# Fitting a minibinder to a chemoreceptor zinc-binding domain

A surface that mixes polar and greasy groups is an awkward thing to bind. Covering its hydrocarbon is favorable, but every amide, hydroxyl or charge buried along the way loses water and needs a new partner. That was the problem posed by this target, a chemoreceptor zinc-binding domain-containing protein from Pseudomonadota, at a site made of helices and a short loop.

The target sequence: MKEVLQKAITTHSHWKYNLQQAIKTGKSPTTVDEVKNAHRCELGKWLDSAAGKALPGYAEINKIHQDFHEEAADILKLALAGKQSEAQIRMQLGSYFGQLTAKLVNKLSDLETSDKV

The starting design, an 83-residue minibinder: SNPYAAPAGESPAERERRLEPLFDELSAMRKDAKLLLKFGKGDPKKLKKLLKEIEKLMEKVKRREEVGDEAKRAYEELLRLMQ

Folding the sequences together gives this model.
């Protein structure tokens, strides 16, 4: 479990960098639909498993994770459409994406440091 | 233009609701800076300086000091270092 959580923290923290690169270049190695699908990443696959569903706070983490992927996909859509200023505004401090990212990563970090798994 | 600046007439309860997500975002910014250093992205001297500044801002928020403008500048620097 610690390895899944550590990897999830790293990959979801890295989405800020990924989206900045998409804004800069207008390109992404993943499509909007692929990013939108929260079930495709390792964290999403694990949350769909029995072990993930037994996680303390599963419902809240799963909801935040789904919302994270939906907002990331919307930002990516703007970046790929050449709407860089709009995408950048949605990544500002205090943005919905910023607050979703912070909630998700901090909750996973709290679980990773817990003795409970 | 700064969601974490203190609004006029703010109650203590409203202040807590504003400062909690600010602390959370500062904590996430700290992780962002550490990841950039780990992967060799951006200027490492600037990232180490920024990391120290973020940690200082987190302590100020624990003491309930106003740091909204400082947090915005630190965030903008973080984004520049991602480019």
């Amino acid at each position: 479990m610690k390895e899944v959580l550590q990897k999830a923290i790293t990959t979801h923290s890295h989405w800020k960098y990924n989206l900045q690169q998409a804004i800069k270049t207008g390109k992404s190695p993943t499509t909007v639909d692929e990013v939108k699908n929260a079930h495709r990443c390792e964290l999403g696959k694990w949350l769909d498993s029995a072990a993930g569903k037994a996680l303390p706070g599963y419902a809240e983490i799963n909801k935040i994770h789904q919302d994270f992927h939906e907002e990331a996909a919307d930002i990516l859509k703007l970046a790929l459409a050449g709407k860089q200023s709009e995408a950048q505004i949605r990544m500002q401090l205090g943005s919905y994406f910023g607050q979703l990212t912070a909630k998700l990563v901090n909750k996973l970090s709290d679980l990773e440091t817990s003795d409970k798994v | 233009s700064n969601p974490y600046a203190a609004p006029a007439g703010e109650s203590p309860a409203e202040r807590e609701r504003r400062l909690e997500p600010l602390f959370d975002e500062l904590s996430a910014m700290r992780k962002d800076a550490k990841l950039l250093l780990k992967f060799g992205k951006g200027d490492p001297k600037k990232l180490k300086k920024l990391l120290k500044e973020i940690e200082k801002l987190m302590e100020k928020v624990k003491r309930r000091e106003e740091v909204g403008d400082e947090a915005k500048r630190a965030y903008e620097e973080l984004l520049r270092l991602m480019q």

All structures and outcomes here were computed, and none was checked by experiment.

In the starting model, the binder's first helix lay across the target's helices, meeting T10, S13, K16, Y17, A102 and N106. Binder residues P3, Y4, E25 and Y75 gathered around the target loop containing L93 and G94. Each round applied one or more swaps to the running best, initially this design.

## Round 1: L79Y

Binder L79, in the third helix, rested against target Q20 and was swapped for tyrosine. According to the prediction, the L79Y variant bound the target worse than the running best, so leucine stayed.

The tyrosine kept the contact with Q20 and added a hydrogen bond to it. Elsewhere, though, binder F39 lost its packing against target T10, as did binder M82 against target K16. Accommodating the ring may have cost more than the new bond returned.

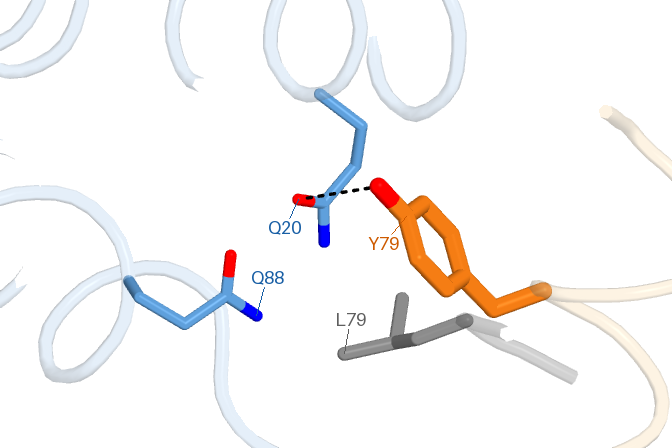
L79Y near target Q20 and Q88, with the old side chain in gray, the new one in orange and target residues in blue. Each close-up shows one of several predicted models, with close polar atoms joined by dashes; the text goes by what most predictions agree on, which may be fewer bonds.

## Round 2: Y4A, A28L and Y75Q

Binder Y4 covered target L93 and G94 and hydrogen-bonded to Q99, while binder A28 sat against target A102. Binder Y75 lay along target M91, Q92 and L93, bonding to the M91 backbone. With Y4A, A28L and Y75Q, the binder was expected to bind far less avidly, and the swaps were dropped.

The variant could not be placed reliably on the target. Removing two rings from around the target loop could explain this, as could crowding at position 28, but the effects could not be separated.

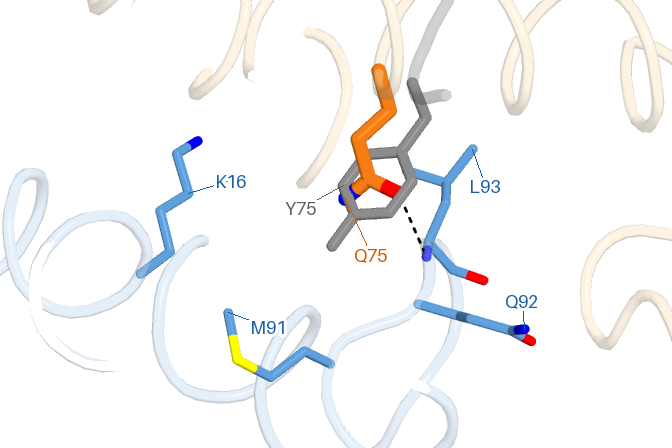
Y75Q, shown with target K16, M91, Q92 and L93.

## Round 3: K31R

Binder K31, on the first helix, donated a hydrogen bond to target N106 and was swapped for arginine. The predicted outcome of K31R was a gain in binding, making this the running best.

The arginine leaned against target I9 in place of that bond. It kept the positive charge while offering a longer reach and a flat tip, which may have suited the nonpolar surface of I9.

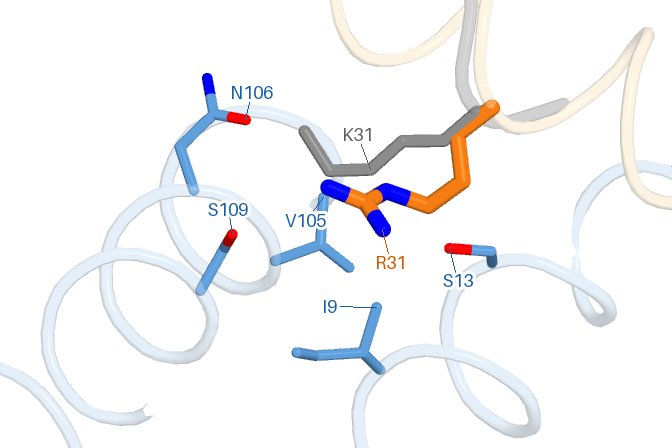
K31R among target I9, S13, V105, N106 and S109.

## Round 4: R31A

Binder R31, now lying against target I9, was cut back to alanine. The prediction had the R31A variant binding worse than the running best, and arginine was retained.

Alanine only grazed target S13, although binder L35 gained packing against that serine. A methyl group was probably too short to bridge the gap that arginine had spanned.

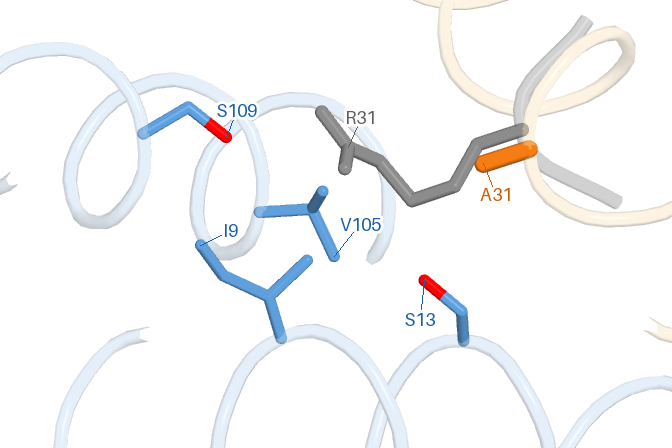
R31A with target I9, S13, V105 and S109.

## Round 5: E25K

Binder E25, in the first helix, nestled against target L93 and G98 and hydrogen-bonded to the backbone of G94. With E25K, the binder was predicted to hold the target far less avidly, so glutamate stayed.

No trustworthy bound arrangement emerged. A carboxylate can accept a hydrogen bond from a backbone NH, whereas a charged lysine cannot, so the swap plausibly removed an anchor on the target loop.

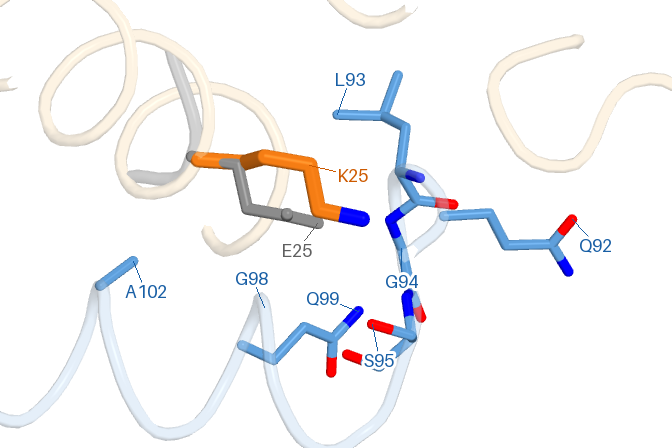
E25K near target L93, G94 and G98, with the variant laid onto the earlier design's pose.

## Round 6: M29R

Binder M29, a helical turn further along, only brushed target L93 before being swapped for arginine. The computed outcome of M29R was a large loss of binding, and the swap was discarded.

The variant's position on the target was uncertain, and so faint an original contact hardly explained the loss. Perhaps methionine supported the binder's own fold, or a positive charge was unwelcome near target K16.

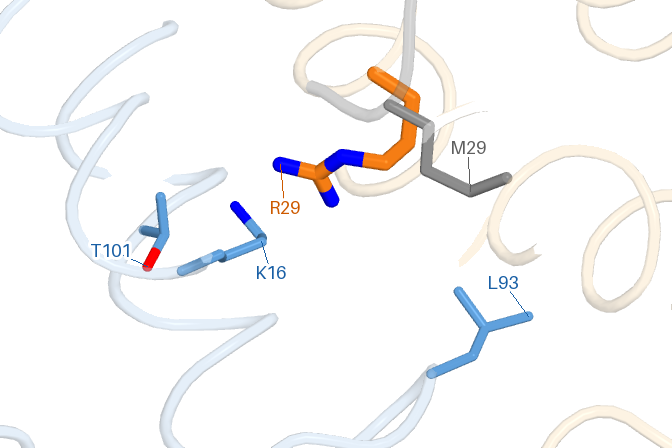
M29R alongside target K16, L93 and T101.

## Round 7: D24N, F39R and L79F

In the first helix, binder D24 lightly touched target A102 and N106, and binder F39 rested on target T10. Binder L79 still met target Q20. According to the prediction, the variant with D24N, F39R and L79F bound worse than the running best, which stood.

Binder N24 made a backbone hydrogen bond to target N106, R39 scarcely reached target T10, and F79 settled on target K16. Several other contacts disappeared, including binder K41 against target Y17. Losing the ring at 39 or adding one at 79 may have hurt, though neither swap was tested alone.

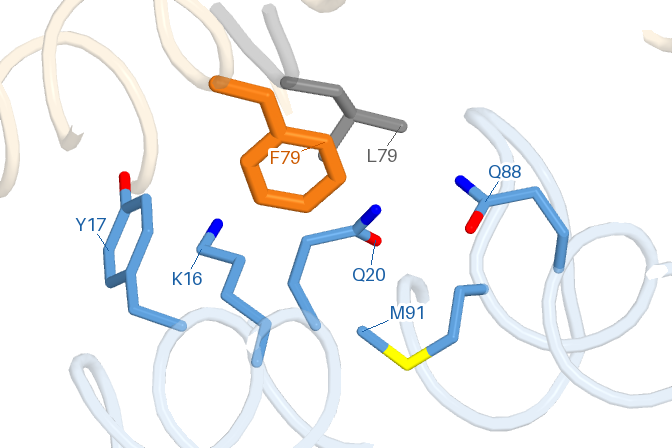
L79F with target K16, Y17 and Q20.

## Round 8: Q83M

The binder's last residue, Q83, made a backbone hydrogen bond to target K24. With Q83M, the binder was expected to bind about as before, and the running best kept its glutamine.

Methionine made the same bond. Since that interaction used the main chain, the identity of the side chain probably mattered little.

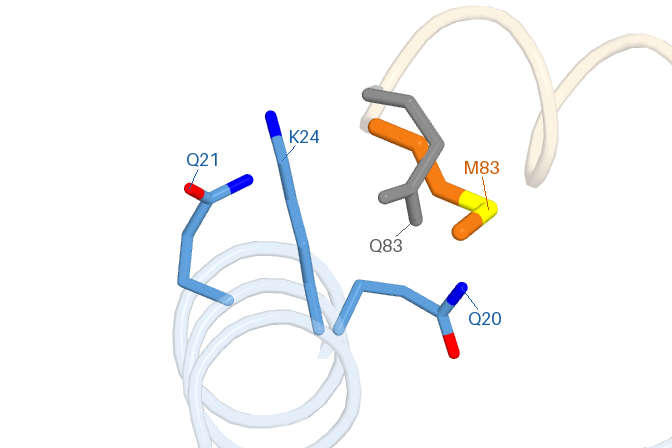
Q83M beside target Q20, Q21 and K24.

## Round 9: L36F

Binder L36, on the first helix, pressed against target Y17 and was swapped for phenylalanine. The modelled outcome of L36F was a loss of binding, leaving the running best unchanged.

The new ring still met Y17, and binder P21 gained contact with target Q99. However, binder D32, K41 and Y75 lost their packing against target K16, Y17 and M91, respectively. The rigid ring may have nudged these parts of the interface apart.

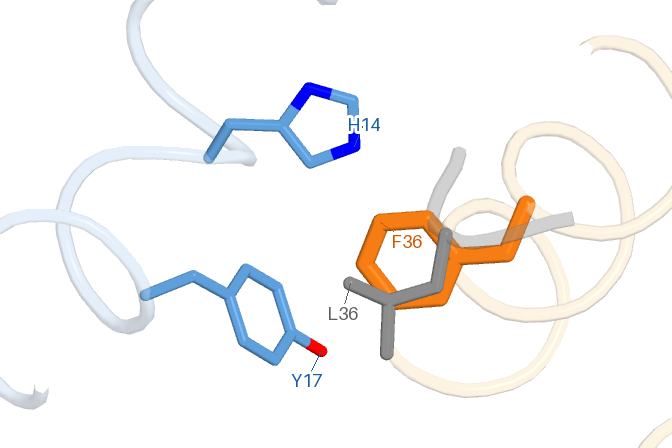
L36F next to target H14 and Y17.

## Round 10: L36R

The same binder leucine, still against target Y17, was next swapped for arginine. By the prediction, the L36R variant bound better than the running best and took its place.

The binder shifted on the target, and R36 hydrogen-bonded to target H14. Binder P21 reached target Q99, binder E25 met target A102, and binder S27 bonded to target N106. Binder D32 gave up its salt bridge with target K16, and binder K41 left target Y17. A flexible hydrogen-bond donor apparently suited this polar stretch and allowed a better overall fit.

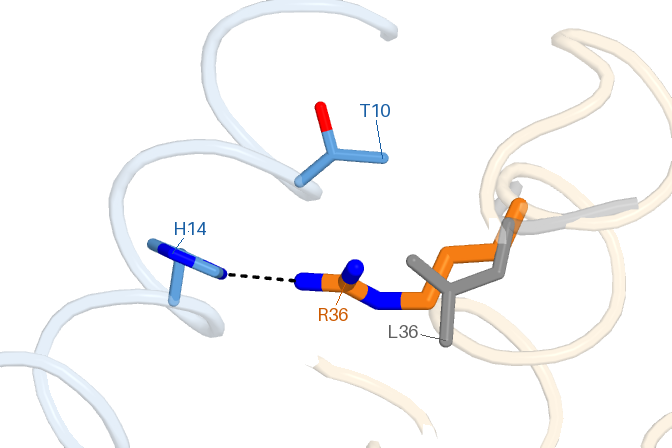
L36R near target T10 and H14, with the old binder laid onto the new pose.

## Round 11: E25R

Binder E25 now touched target L93, G98 and A102 and retained its bond to the G94 backbone. With E25R, the binder was predicted to bind far less avidly, and glutamate again remained.

As with lysine, no dependable placement was found. Both positive replacements had fared badly, suggesting that this spot needed a hydrogen-bond acceptor, a negative charge or both.

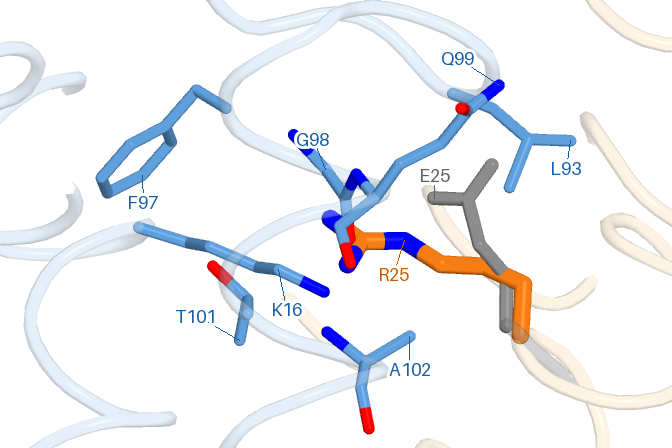
E25R near target L93, G98 and A102, with the variant laid onto the earlier design's pose.

## Round 12: S27T, K41L and L79V

Binder S27, in the first helix, hydrogen-bonded to target N106. The binder's loop residue K41 had no lasting target contact, and its L79 now lay against target K16. The predicted outcome of S27T, K41L and L79V together was a gain in binding, and all three were carried forward.

Binder T27 only skimmed N106, but L41 found target T10 and V79 fitted against target K16 and Y17. Binder R31 traded its contacts with target I9 and E112 for a hydrogen bond to N106. The added nonpolar packing may have helped, though no single swap could be credited.

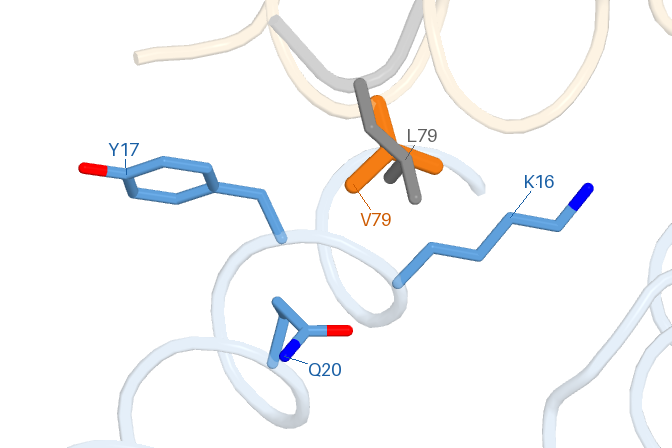
L79V with target K16, Y17 and Q20.

## Round 13: D24Y, D32I and L41P

Binder D24 bonded through its backbone to target N106, binder D32 hydrogen-bonded to target S13, and binder L41 touched target T10. According to the prediction, the variant with D24Y, D32I and L41P bound far worse than the running best, and it was set aside.

Binder Y24 kept the backbone bond and spread over target A102, K103 and N106, while I32 met target S13 and V105. Binder P41 held no steady contact, and hydrogen bonds from binder Y4 to target Q99 and binder R31 to target S109 vanished. The extra packing apparently could not offset these losses, although the blame could not be assigned to one swap.

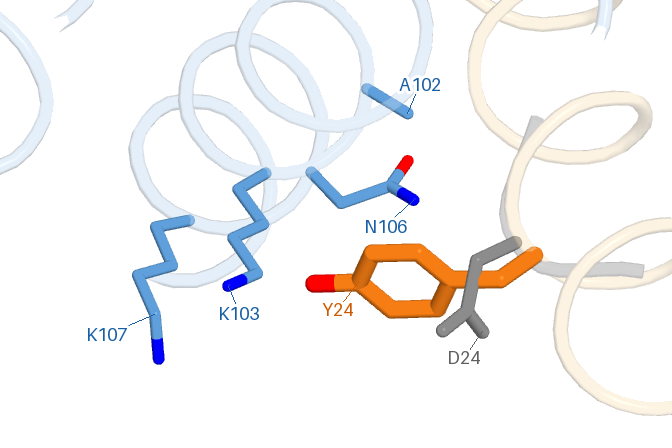
D24Y beside target A102, K103 and N106.

## Round 14: L35F

Binder L35, in the first helix, was tucked among target Q6, I9 and T10. With L35F, the binder was expected to bind far less avidly, so leucine was kept.

Phenylalanine touched the same residues, but binder P3 lost target Q92, and binder Y4 and R31 lost their bonds to target Q99 and S109, respectively. The space was probably sized for leucine, with extra bulk disturbing even distant contacts.

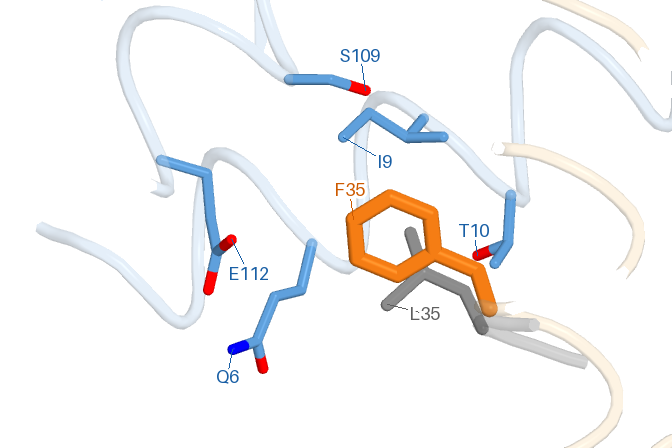
L35F among target Q6, I9 and T10.

## Round 15: R31H, R36M and F39L

Binder R31 hydrogen-bonded to target N106 and S109 and formed a salt bridge with D110. Binder R36 bonded to target S13 and the T10 backbone, while binder F39 covered target Q6 and T10. The computed outcome of R31H, R36M and F39L was a large loss of binding, and none was adopted.

The binder moved, leaving H31 against target I9 and V105, M36 against target Y17, and L39 just within reach of target H14. Losing both arginines' polar contacts was a plausible cause, but the smaller side chain at 39 could have contributed.

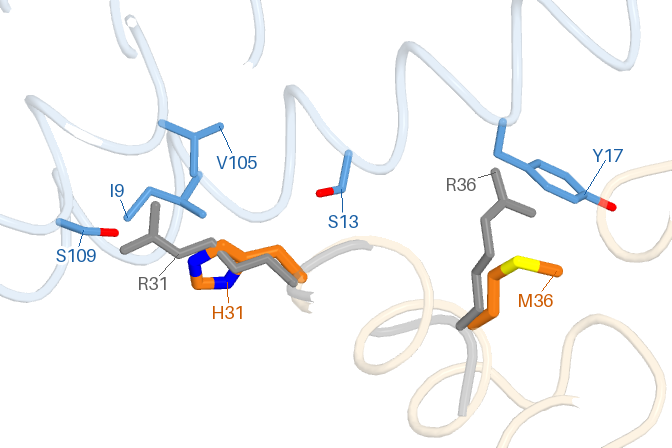
R31H and R36M near target I9, Y17 and V105, with the old binder laid onto the new pose.

## Round 16: R31K

Binder R31, still engaging target N106, S109 and D110, was returned to lysine. The prediction had the R31K variant binding much like the running best, so arginine stayed.

Lysine touched target I9, hydrogen-bonded to S109 and formed a salt bridge with E112, while binder D32 and R36 lost their bonds to target S13. In this pose, either long cation seemed able to find partners. Arginine's advantage in round 3 may therefore have depended on its surroundings.

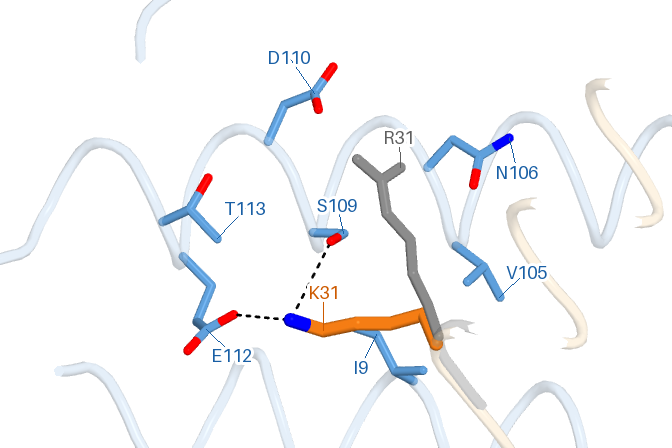
R31K with target I9, N106, S109, D110 and E112.

## The overall best design

The best design came from round 12 and carried S27T, K31R, L36R, K41L and L79V. It was predicted to bind far better than the start, with a confidently modelled interface.

Its sequence: SNPYAAPAGESPAERERRLEPLFDELTAMRRDAKLRLKFGLGDPKKLKKLLKEIEKLMEKVKRREEVGDEAKRAYEELVRLMQ

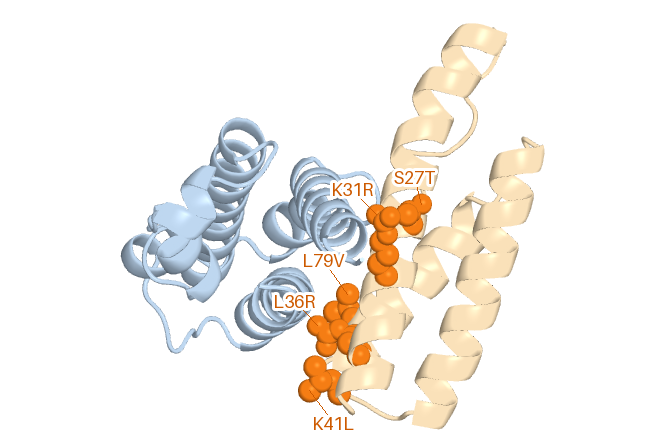
The whole final complex, with the target in pale blue, the binder in pale orange and side chains that differ from the start as orange spheres.

## What this target wants from a binder

At the target loop around L93 and G94, the predictions favored glutamate at binder position 25, accompanied by Y4, Y75 and a small A28, though those three were only tested together. Along the target's helices, they favored arginine or lysine at binder position 31, leucine at 35, and arginine at 36 to donate hydrogen bonds near target T10 and S13. Binder D32 added a polar contact, while F39, L41 and V79 supplied nonpolar packing against target T10, K16 and Y17, with support coming only from combined swaps.

The predictions argued against a positive charge at binder position 25 or 29, a very short side chain at 31, and aromatic rings at 35, 36 or 79. Those rings kept or added local contacts, but each came with losses elsewhere in the modelled interface.